Substitutions in a minibinder against ribonuclease P protein component 3

The starting design is a helical minibinder of 94 residues that rests its third and fourth helices on a mostly helical face of ribonuclease P protein component 3 from Pyrococcus abyssi. Every structure here is predicted, and every binding outcome is inferred from those models rather than measured.

Target sequence: MAGGGGLKFVEMDVRNDDAYKLAKEWFDEVVFSVKFQDSIDKELLREAERNYGLVAILLVNPRLSIVKEAVQRFKQNYLIYVESSDLRTIRYSIERGVDAIISPWVGRKDPGIDHTLARMMAKKGVALGFSLRPLLEASPYDKANILKFMRKAWQLTNKYKVKRFITSSANEKWHIRWPRDLATLGIIIGMEVQQAKAALSTYPDIILKRLK

Starting design: DKELRKRAKELAKEVKEVLKDDKEIQKLHKKFLGGIDDLTNGQIVIILIILISQGKKNAPNAGDKKKDKEAFELHKKAKKLERKIREQQVKEKK

Modelled complex:
């Protein structure tokens, strides 16, 4: 298959084994995310690394001390993602230089990122992850609100040249989409076609380069 | 595949008609679905689900129970079609 100009499509945040297997059929690279909240289990990380190769530590609504631990002890070997609606946690994670903040608008009445934080993300090299799954799971009314905040966050990301990616953040097989279908999320929130493609290819490659 | 394509295009037309009084939705419909033949079935239905959700939010104080009911039915129809498209995509391994 002579793919369109040699683009390699990457799923940056897959959280389930069956979803991982499907994503591997459709994407050139797939990052498996191991979820932690209260503590980081090193044996789970080693097992995931053996099974999946490319692994991220996904911190869900973590205490600040856990963010600090992840960056200090694990960033050399794993990507560090933070998924939180708490502004203090979001800011701290950016200041500490995690690899990505995932969908900070979920559970909020604003995008979770403002001009100040976007500027800091660009300076620290922290990416913004745009997840499809929370949009899929939301009620019709909540979908519209989430979209509004994603569009605003994209404007900030574009303005301040923040690293970005689009991902399913899949918790099950049926959250995975063809790369082209997943790229449609980027288009809907205001990306140009090439920007949406880059959020599934070029930017993931840049982010993954730290581990390669 | 051909049948799912036909259903996706029919749903696009139905969404356009049901939300015809929403100028923002008509603009977005043209912007995203104007080149519908260049889109995958998955792209079409993802866009339609989003447009329906936008339309429901844009008319919260209209008090038009008939339009609210129509939008809910369209959303339900779109989700069913999207599920069938996903199932076909798994079979096609693309």
């Amino acid at each position: 298959m002579a793919g369109g100009g040699g683009l390699k499509f990457v799923e940056m945040d897959v959280r389930n084994d069956d979803a991982y297997k499907l994503a591997k059929e459709w994407f050139d690279e797939v990052v498996f995310s191991v979820k932690f909240q209260d503590s980081i289990d090193k044996e789970l990380l080693r097992e995931a690394e053996r099974n999946y190769g490319l692994v991220a530590i996904l911190l869900v609504n973590p205490r600040l001390s856990i963010v600090k631990e992840a960056v200090q002890r694990f960033k050399q070997n794993y990507l560090i993602y933070v998924e939180s609606s708490d502004l203090r946690t979001i800011r701290y994670s950016i200041e500490r230089g995690v690899d990505a903040i995932i969908s900070p608008w979920v559970g909020r009445k604003d995008p979770g990122i403002d001009h100040t934080l976007a500027r800091m993300m660009a300076k620290k090299g922290v990416a913004l992850g745009f997840s499809l799954r929370p949009l899929l799971e939301a009620s019709p009314y909540d979908k519209a609100n989430i979209l509004k905040f994603m569009r605003k966050a994209w404007q900030l990301t574009n303005k301040y040249k923040v690293k970005r990616f689009i991902t399913s953040s899949a918790n099950e097989k049926w959250h995975i989409r063809w790369p082209r279908d997943l790229a449609t999320l980027g288009i809907i929130i205001g990306m140009e076609v090439q920007q949406a493609k880059a959020a599934l290819s070029t930017y993931p490659d840049i982010i993954l380069k730290r581990l390669k | 595949d051909k049948e799912l394509r036909k259903r996706a295009k029919e749903l696009a037309k139905e969404v356009k008609e049901v939300l015809k009084d929403d100028k923002e939705i008509q603009k977005l419909h043209k912007k995203f679905l104007g080149g519908i033949d260049d889109l995958t079935n998955g792209q079409i239905v993802i866009i339609l689900i989003i447009l329906i959700s936008q339309g429901k939010k844009n008319a919260p104080n209209a008090g038009d129970k008939k339009k609210d009911k129509e939008a809910f039915e369209l959303h339900k129809k779109a989700k069913k079609l999207e599920r069938k498209i996903r199932e076909q995509q798994v079979k096609e391994k693309k």

The binder's Ile47 and Ile50, on helix 3, meet a hydrophobic patch around target Ile188, while its Thr40 and Gln43 hydrogen bond to target Asp181 and Thr184, respectively. Helix 4 lies along target Leu22, Trp26, Trp174 and Trp178. Each variant is compared with the parent sequence, the best design so far. Substitutions are always in the binder.

Q: How does I50Y+E92Q compare with the starting design?

A: Predicted binding is reduced. Tyr50 keeps isoleucine's contacts with target Leu147 and Ile188 but loses Leu135, while position 92 on helix 4 stays at the fringe. The binder shifts, and its Ile46 and Ile47 lose some packing. The larger ring may fit awkwardly, though neither substitution is tested alone.

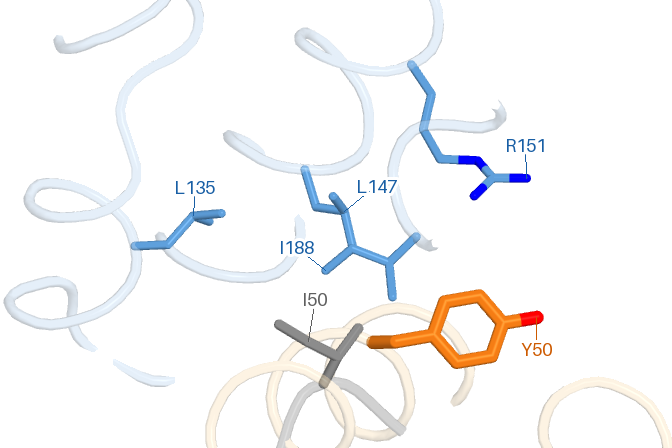
I50Y, with the old side chain gray, the new one orange, and target Leu135, Leu147, Arg151 and Ile188 blue. Each close-up shows one of several predicted models, with close polar atoms joined by dashes; the description keeps to bonds found in a majority of the models.

Q: What does K94R do at the binder's C-terminus?

A: Predicted binding is greatly reduced. Lys94 only grazes target Trp26 and Trp178, yet with arginine the binder cannot be placed reliably. Such slight contacts do not explain so large an effect.

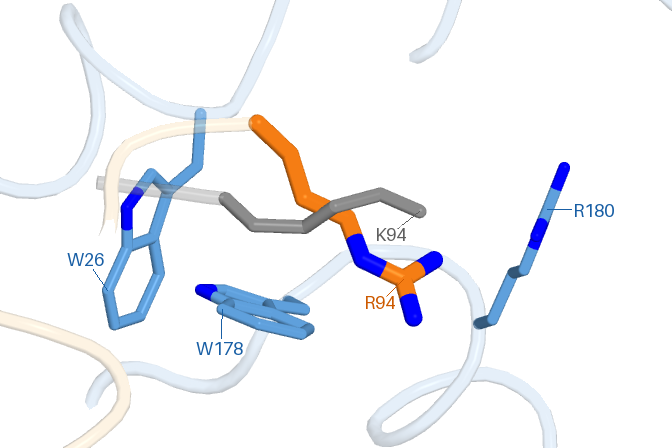
K94R with target Trp26, Trp178 and Arg180.

Q: What follows from F32Y, in helix 2?

A: It sharply reduces predicted binding. Phe32 rests against target Ile187, whereas the variant has no dependable binding mode. The added hydroxyl may be costly to bury against a nonpolar side chain.

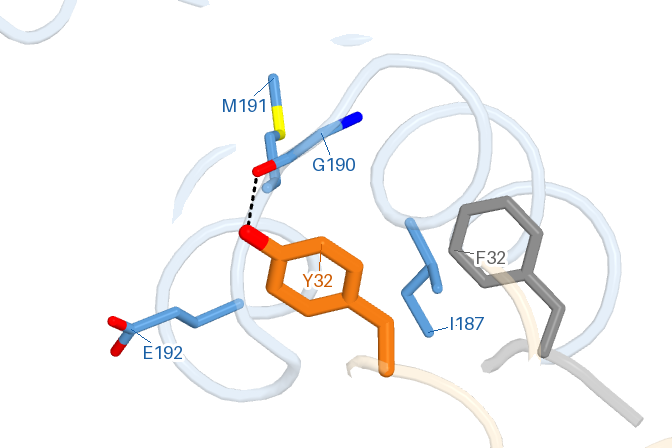
F32Y, with the old binder overlaid on the new pose, and target Ile187, Gly190, Met191 and Glu192.

Q: How does the pairing I50Y+K94R fare?

A: Predicted binding is reduced. Of isoleucine's target partners, Tyr50 retains only Ile188, and Arg94 merely brushes target Trp26 and Asp181. The binder again shifts and loses packing at Ile46 and Ile47, suggesting that tyrosine sits poorly among these neighbours.

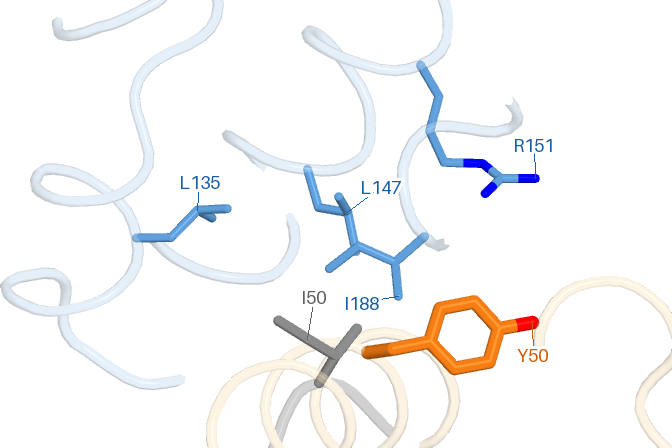
I50Y with target Leu135, Leu147, Arg151 and Ile188.

Q: What is the effect of K56A+K94R?

A: This variant has reduced predicted binding. Arg94 gains a salt bridge to target Asp28 and hydrogen bonds to the backbone of Trp26 and Phe27. On helix 3, however, Ala56 hardly reaches target Pro140, where lysine packs, and Ile49 and Ile50 also lose contacts. New bonds at the tail apparently do not offset those losses.

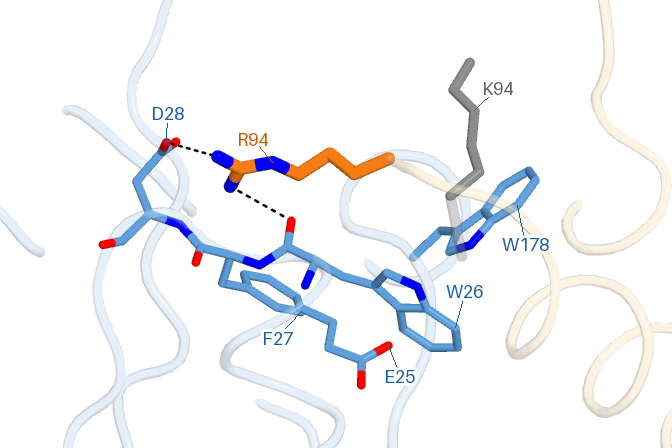
K94R with target Glu25, Trp26, Phe27, Asp28 and Trp178.

Q: What happens with K57L, in helix 3?

A: Predicted binding is greatly reduced. Lys57 lies against target Ala144 and hydrogen bonds to Asn145, close to the positive Lys148. Leucine removes the like charge but cannot make that bond, and the binder's placement becomes uncertain. The polar contact may matter more than the repulsion.

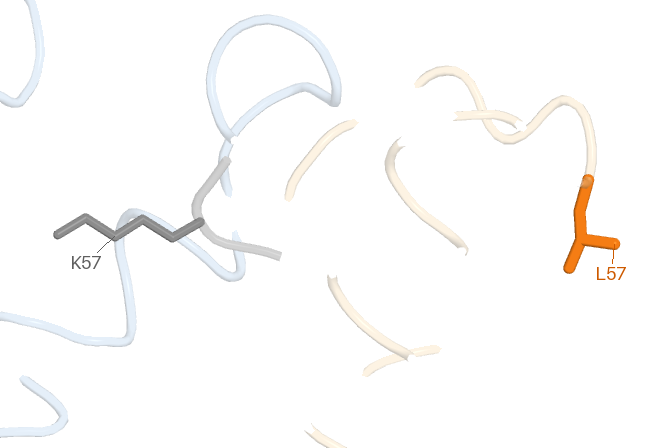
K57L, with the old binder overlaid on the new pose and no target residue near enough to draw.

Q: How does S53Q, also in helix 3, perform?

A: Predicted binding is essentially unchanged. Serine sits against target Pro140 and Lys143, while the longer glutamine hydrogen bonds to the backbone of target Leu135. The binder's Gln54 and Lys57 lose their hydrogen bonds, so gains and losses may cancel. The parent sequence keeps serine.

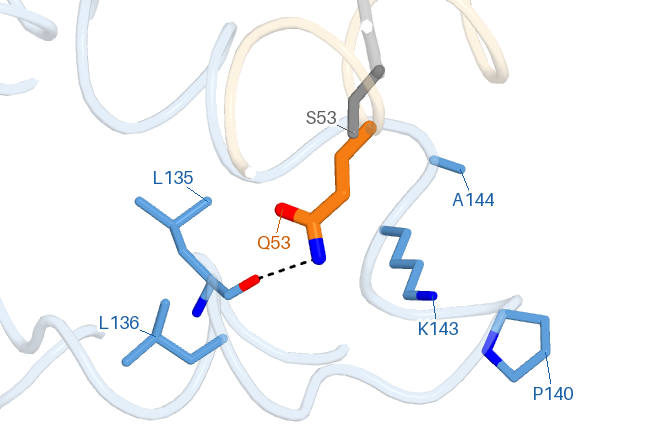
S53Q with target Leu135, Leu136, Pro140, Lys143 and Ala144.

Q: What comes of Q89I+K94L?

A: The pair strongly reduces predicted binding, leaving no trustworthy model of the complex. Gln89 on helix 4 nestles against target Trp26 and Trp178 and hydrogen bonds to Asp181, a bond isoleucine's side chain cannot form. That loss could contribute, but so could replacing the sensitive Lys94.

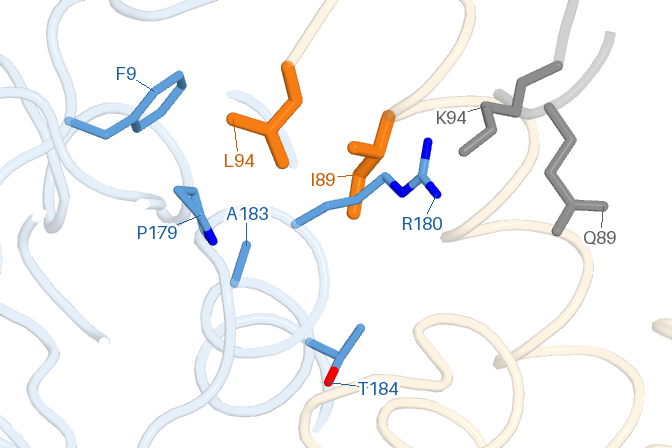
Q89I+K94L, with the old binder overlaid on the new pose, and target Phe9, Pro179, Arg180, Ala183 and Thr184.

Q: Where does D38E+K94F rank?

A: Predicted binding is reduced. Loop residue Asp38 has no stable partner, whereas Glu38 makes a backbone hydrogen bond with target Arg180. Phe94 settles against target Leu22 and Glu25, but binder Lys93 loses its salt bridge to that glutamate, which may be part of the cost.

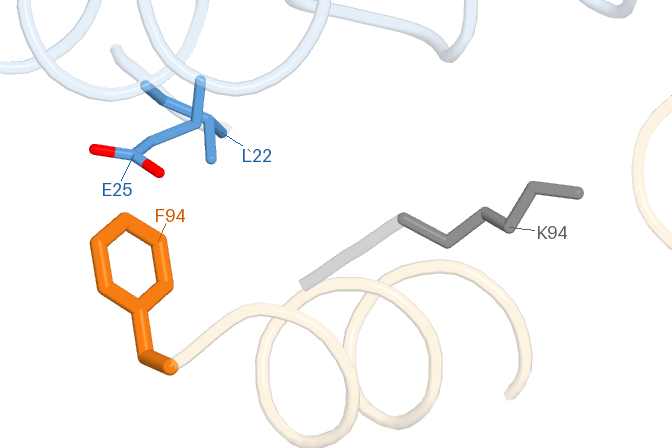
K94F, with the old binder overlaid on the new pose, and target Leu22 and Glu25.

Q: What does the charge reversal K94E do?

A: Predicted binding is greatly reduced. Lysine's faint contacts with target Trp26 and Trp178 give way to an unreliable pose. Charge alone cannot explain this position, since arginine also fares badly.

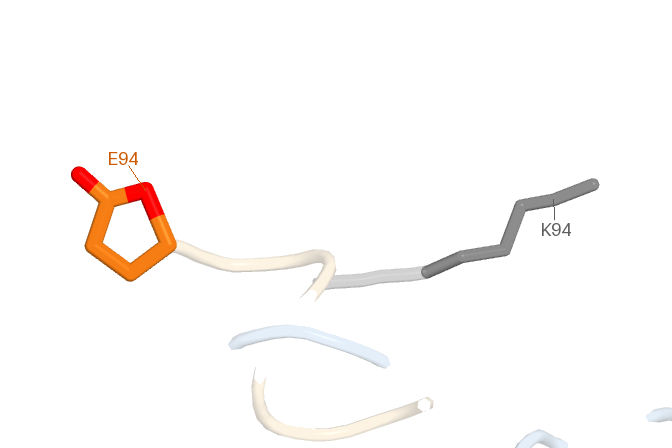
K94E, with the old binder overlaid on the new pose and no target residue within drawing range.

Q: What is the result of D38V+R86F?

A: Predicted binding is greatly improved, and this variant becomes the parent sequence. Arg86 on helix 4 touches target Trp174 but puts a positive charge beside Arg177. Phe86 instead packs among target Leu22, Trp26, Lys173 and Trp174, plausibly suiting the aromatic surface while relieving repulsion. Val38 gains a backbone hydrogen bond with target Arg180, as Glu38 does. Neither substitution is isolated, so the credit belongs to the pair.

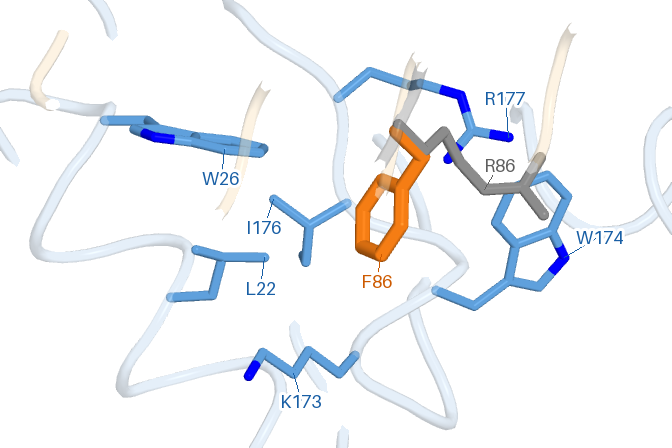
R86F with target Leu22, Trp26, Lys173, Trp174 and Arg177.

Q: How does R83V, in helix 4, affect this parent sequence?

A: It leaves predicted binding about the same and is not kept. Arginine and valine both lean on target Trp174, suggesting that this contact needs no charge.

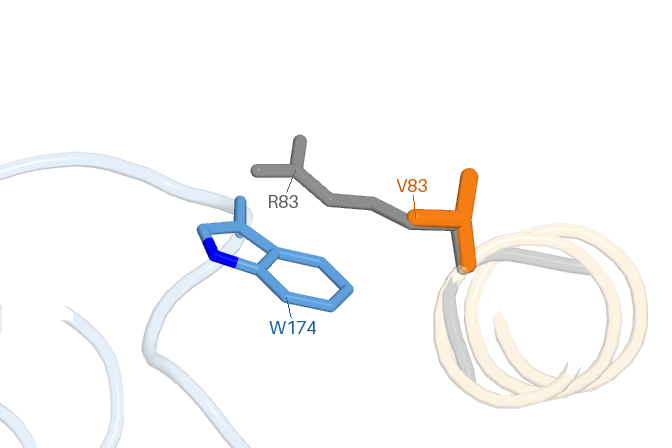
R83V with target Trp174.

Q: What does K94R do alongside Val38 and Phe86?

A: Here predicted binding is unchanged, and lysine stays. Arg94 packs against target Trp178, where lysine only skims Glu25 and Trp26. The contrast with the starting design suggests that an interface better anchored elsewhere depends less on its tail.

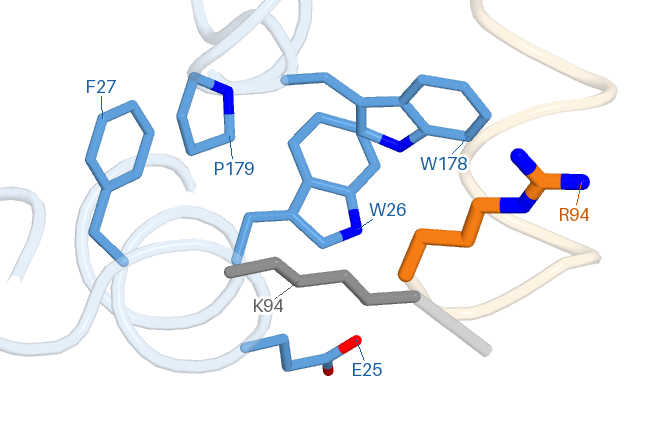
K94R with target Glu25, Trp26, Phe27, Trp178 and Pro179.

Q: How does I46M+I50Y, in helix 3, turn out?

A: Predicted binding is slightly improved, and both substitutions are carried forward. Ile46 contacts target Asp181, whereas Met46 reaches Thr184, Leu185 and Ile188. Tyr50 holds on to target Leu147 and Ile188 and adds a hydrogen bond to Arg151. Flexible methionine may help accommodate the ring, although the parent sequence has also changed since the earlier Tyr50 variants.

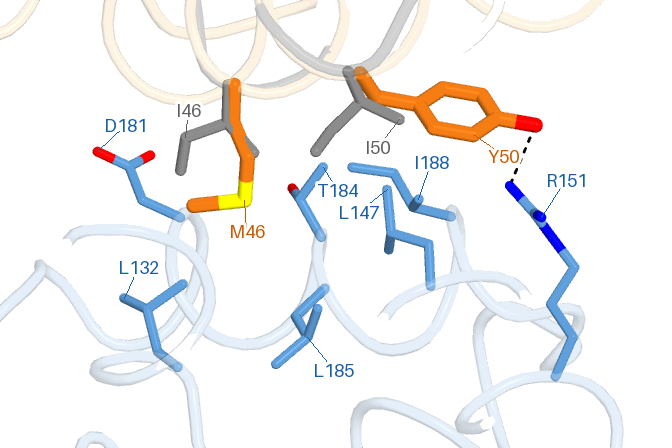
I46M+I50Y with target Leu147, Arg151, Asp181, Thr184, Leu185 and Ile188.

Q: What about P60F, further along helix 3?

A: It improves predicted binding and joins the parent sequence. Proline scarcely meets target Tyr141, while phenylalanine packs against it. Contact between the aromatic rings is a likely reason, and removing proline may also steady the helix.

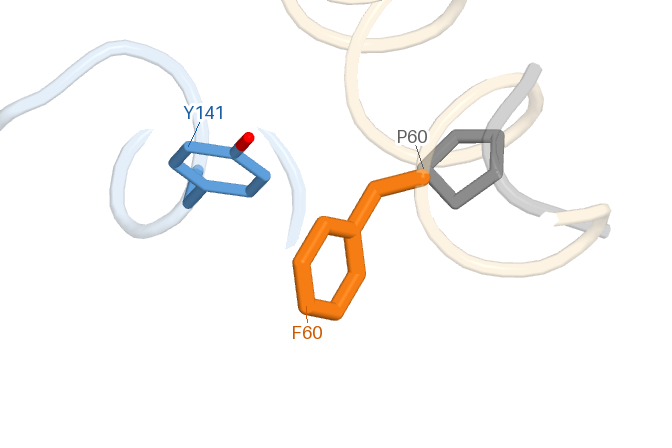
P60F with target Tyr141.

Q: How does Y50M+F86L compare?

A: Predicted binding is about unchanged, so neither is adopted. Met50 gives up the hydrogen bond to target Arg151 but adds packing with Leu135. Leu86 keeps target Trp174 and touches Arg177, while losing Leu22, Trp26 and Lys173. Aliphatic side chains seem able to stand in for the rings, at least together.

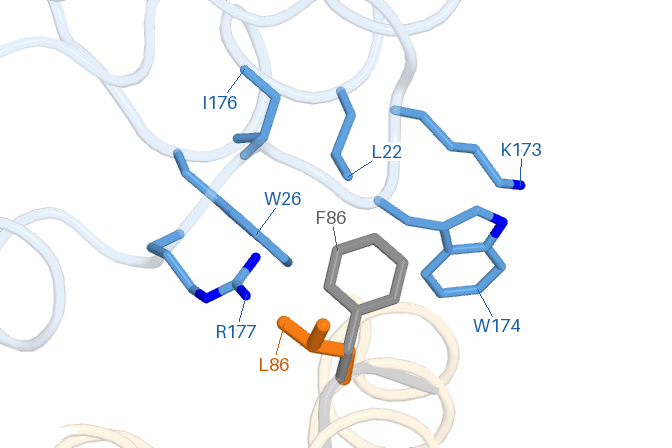
F86L with target Leu22, Trp26, Lys173, Trp174 and Arg177.

The best design overall carries D38V+I46M+I50Y+P60F+R86F, and its predicted binding is greatly improved over the start, with a confidently modelled interface.

Final design: DKELRKRAKELAKEVKEVLKDDKEIQKLHKKFLGGIDVLTNGQIVMILIYLISQGKKNAFNAGDKKKDKEAFELHKKAKKLERKIFEQQVKEKK

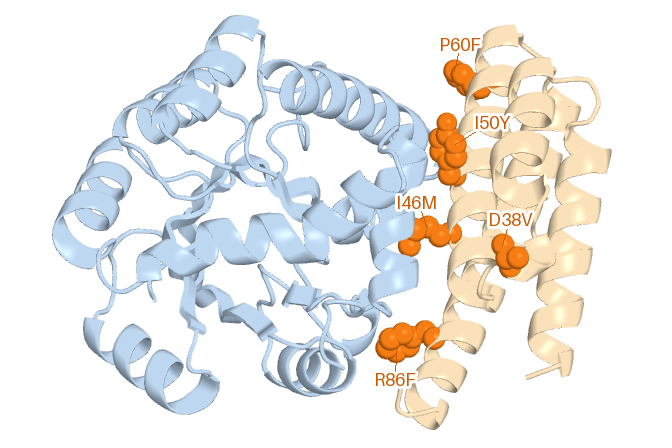
The whole final complex, with the target pale blue, the binder pale orange and side chains that differ from the start as orange spheres.

The predictions favor a binder that covers this target's nonpolar patches. A hydrophobic residue at binder position 86, phenylalanine or possibly leucine, suits the surface around target Trp174 and avoids a positive charge beside Arg177, though its benefit is seen only with Val38. Binder Met46, Ile47 and Tyr50 cover the area around target Ile188, with methionine a possible alternative at 50, and binder Phe60 supplies an aromatic partner for target Tyr141. Around these, the favored design keeps polar links from binder Thr40 and Gln89 to target Asp181, Gln43 to Thr184, Lys57 to Asn145, and Glu82 to Arg177.

Binder positions 53 and 83 tolerate the substitutions tried. The predictions argue against tyrosine at 32 and leucine at 57 and, less clearly because they come in pairs, against alanine at 56 and isoleucine at 89. Tyr50 is favored only in the variant that also brings Met46 and in its descendants, and no variant replacing Lys94 improves predicted binding, even when it adds contacts.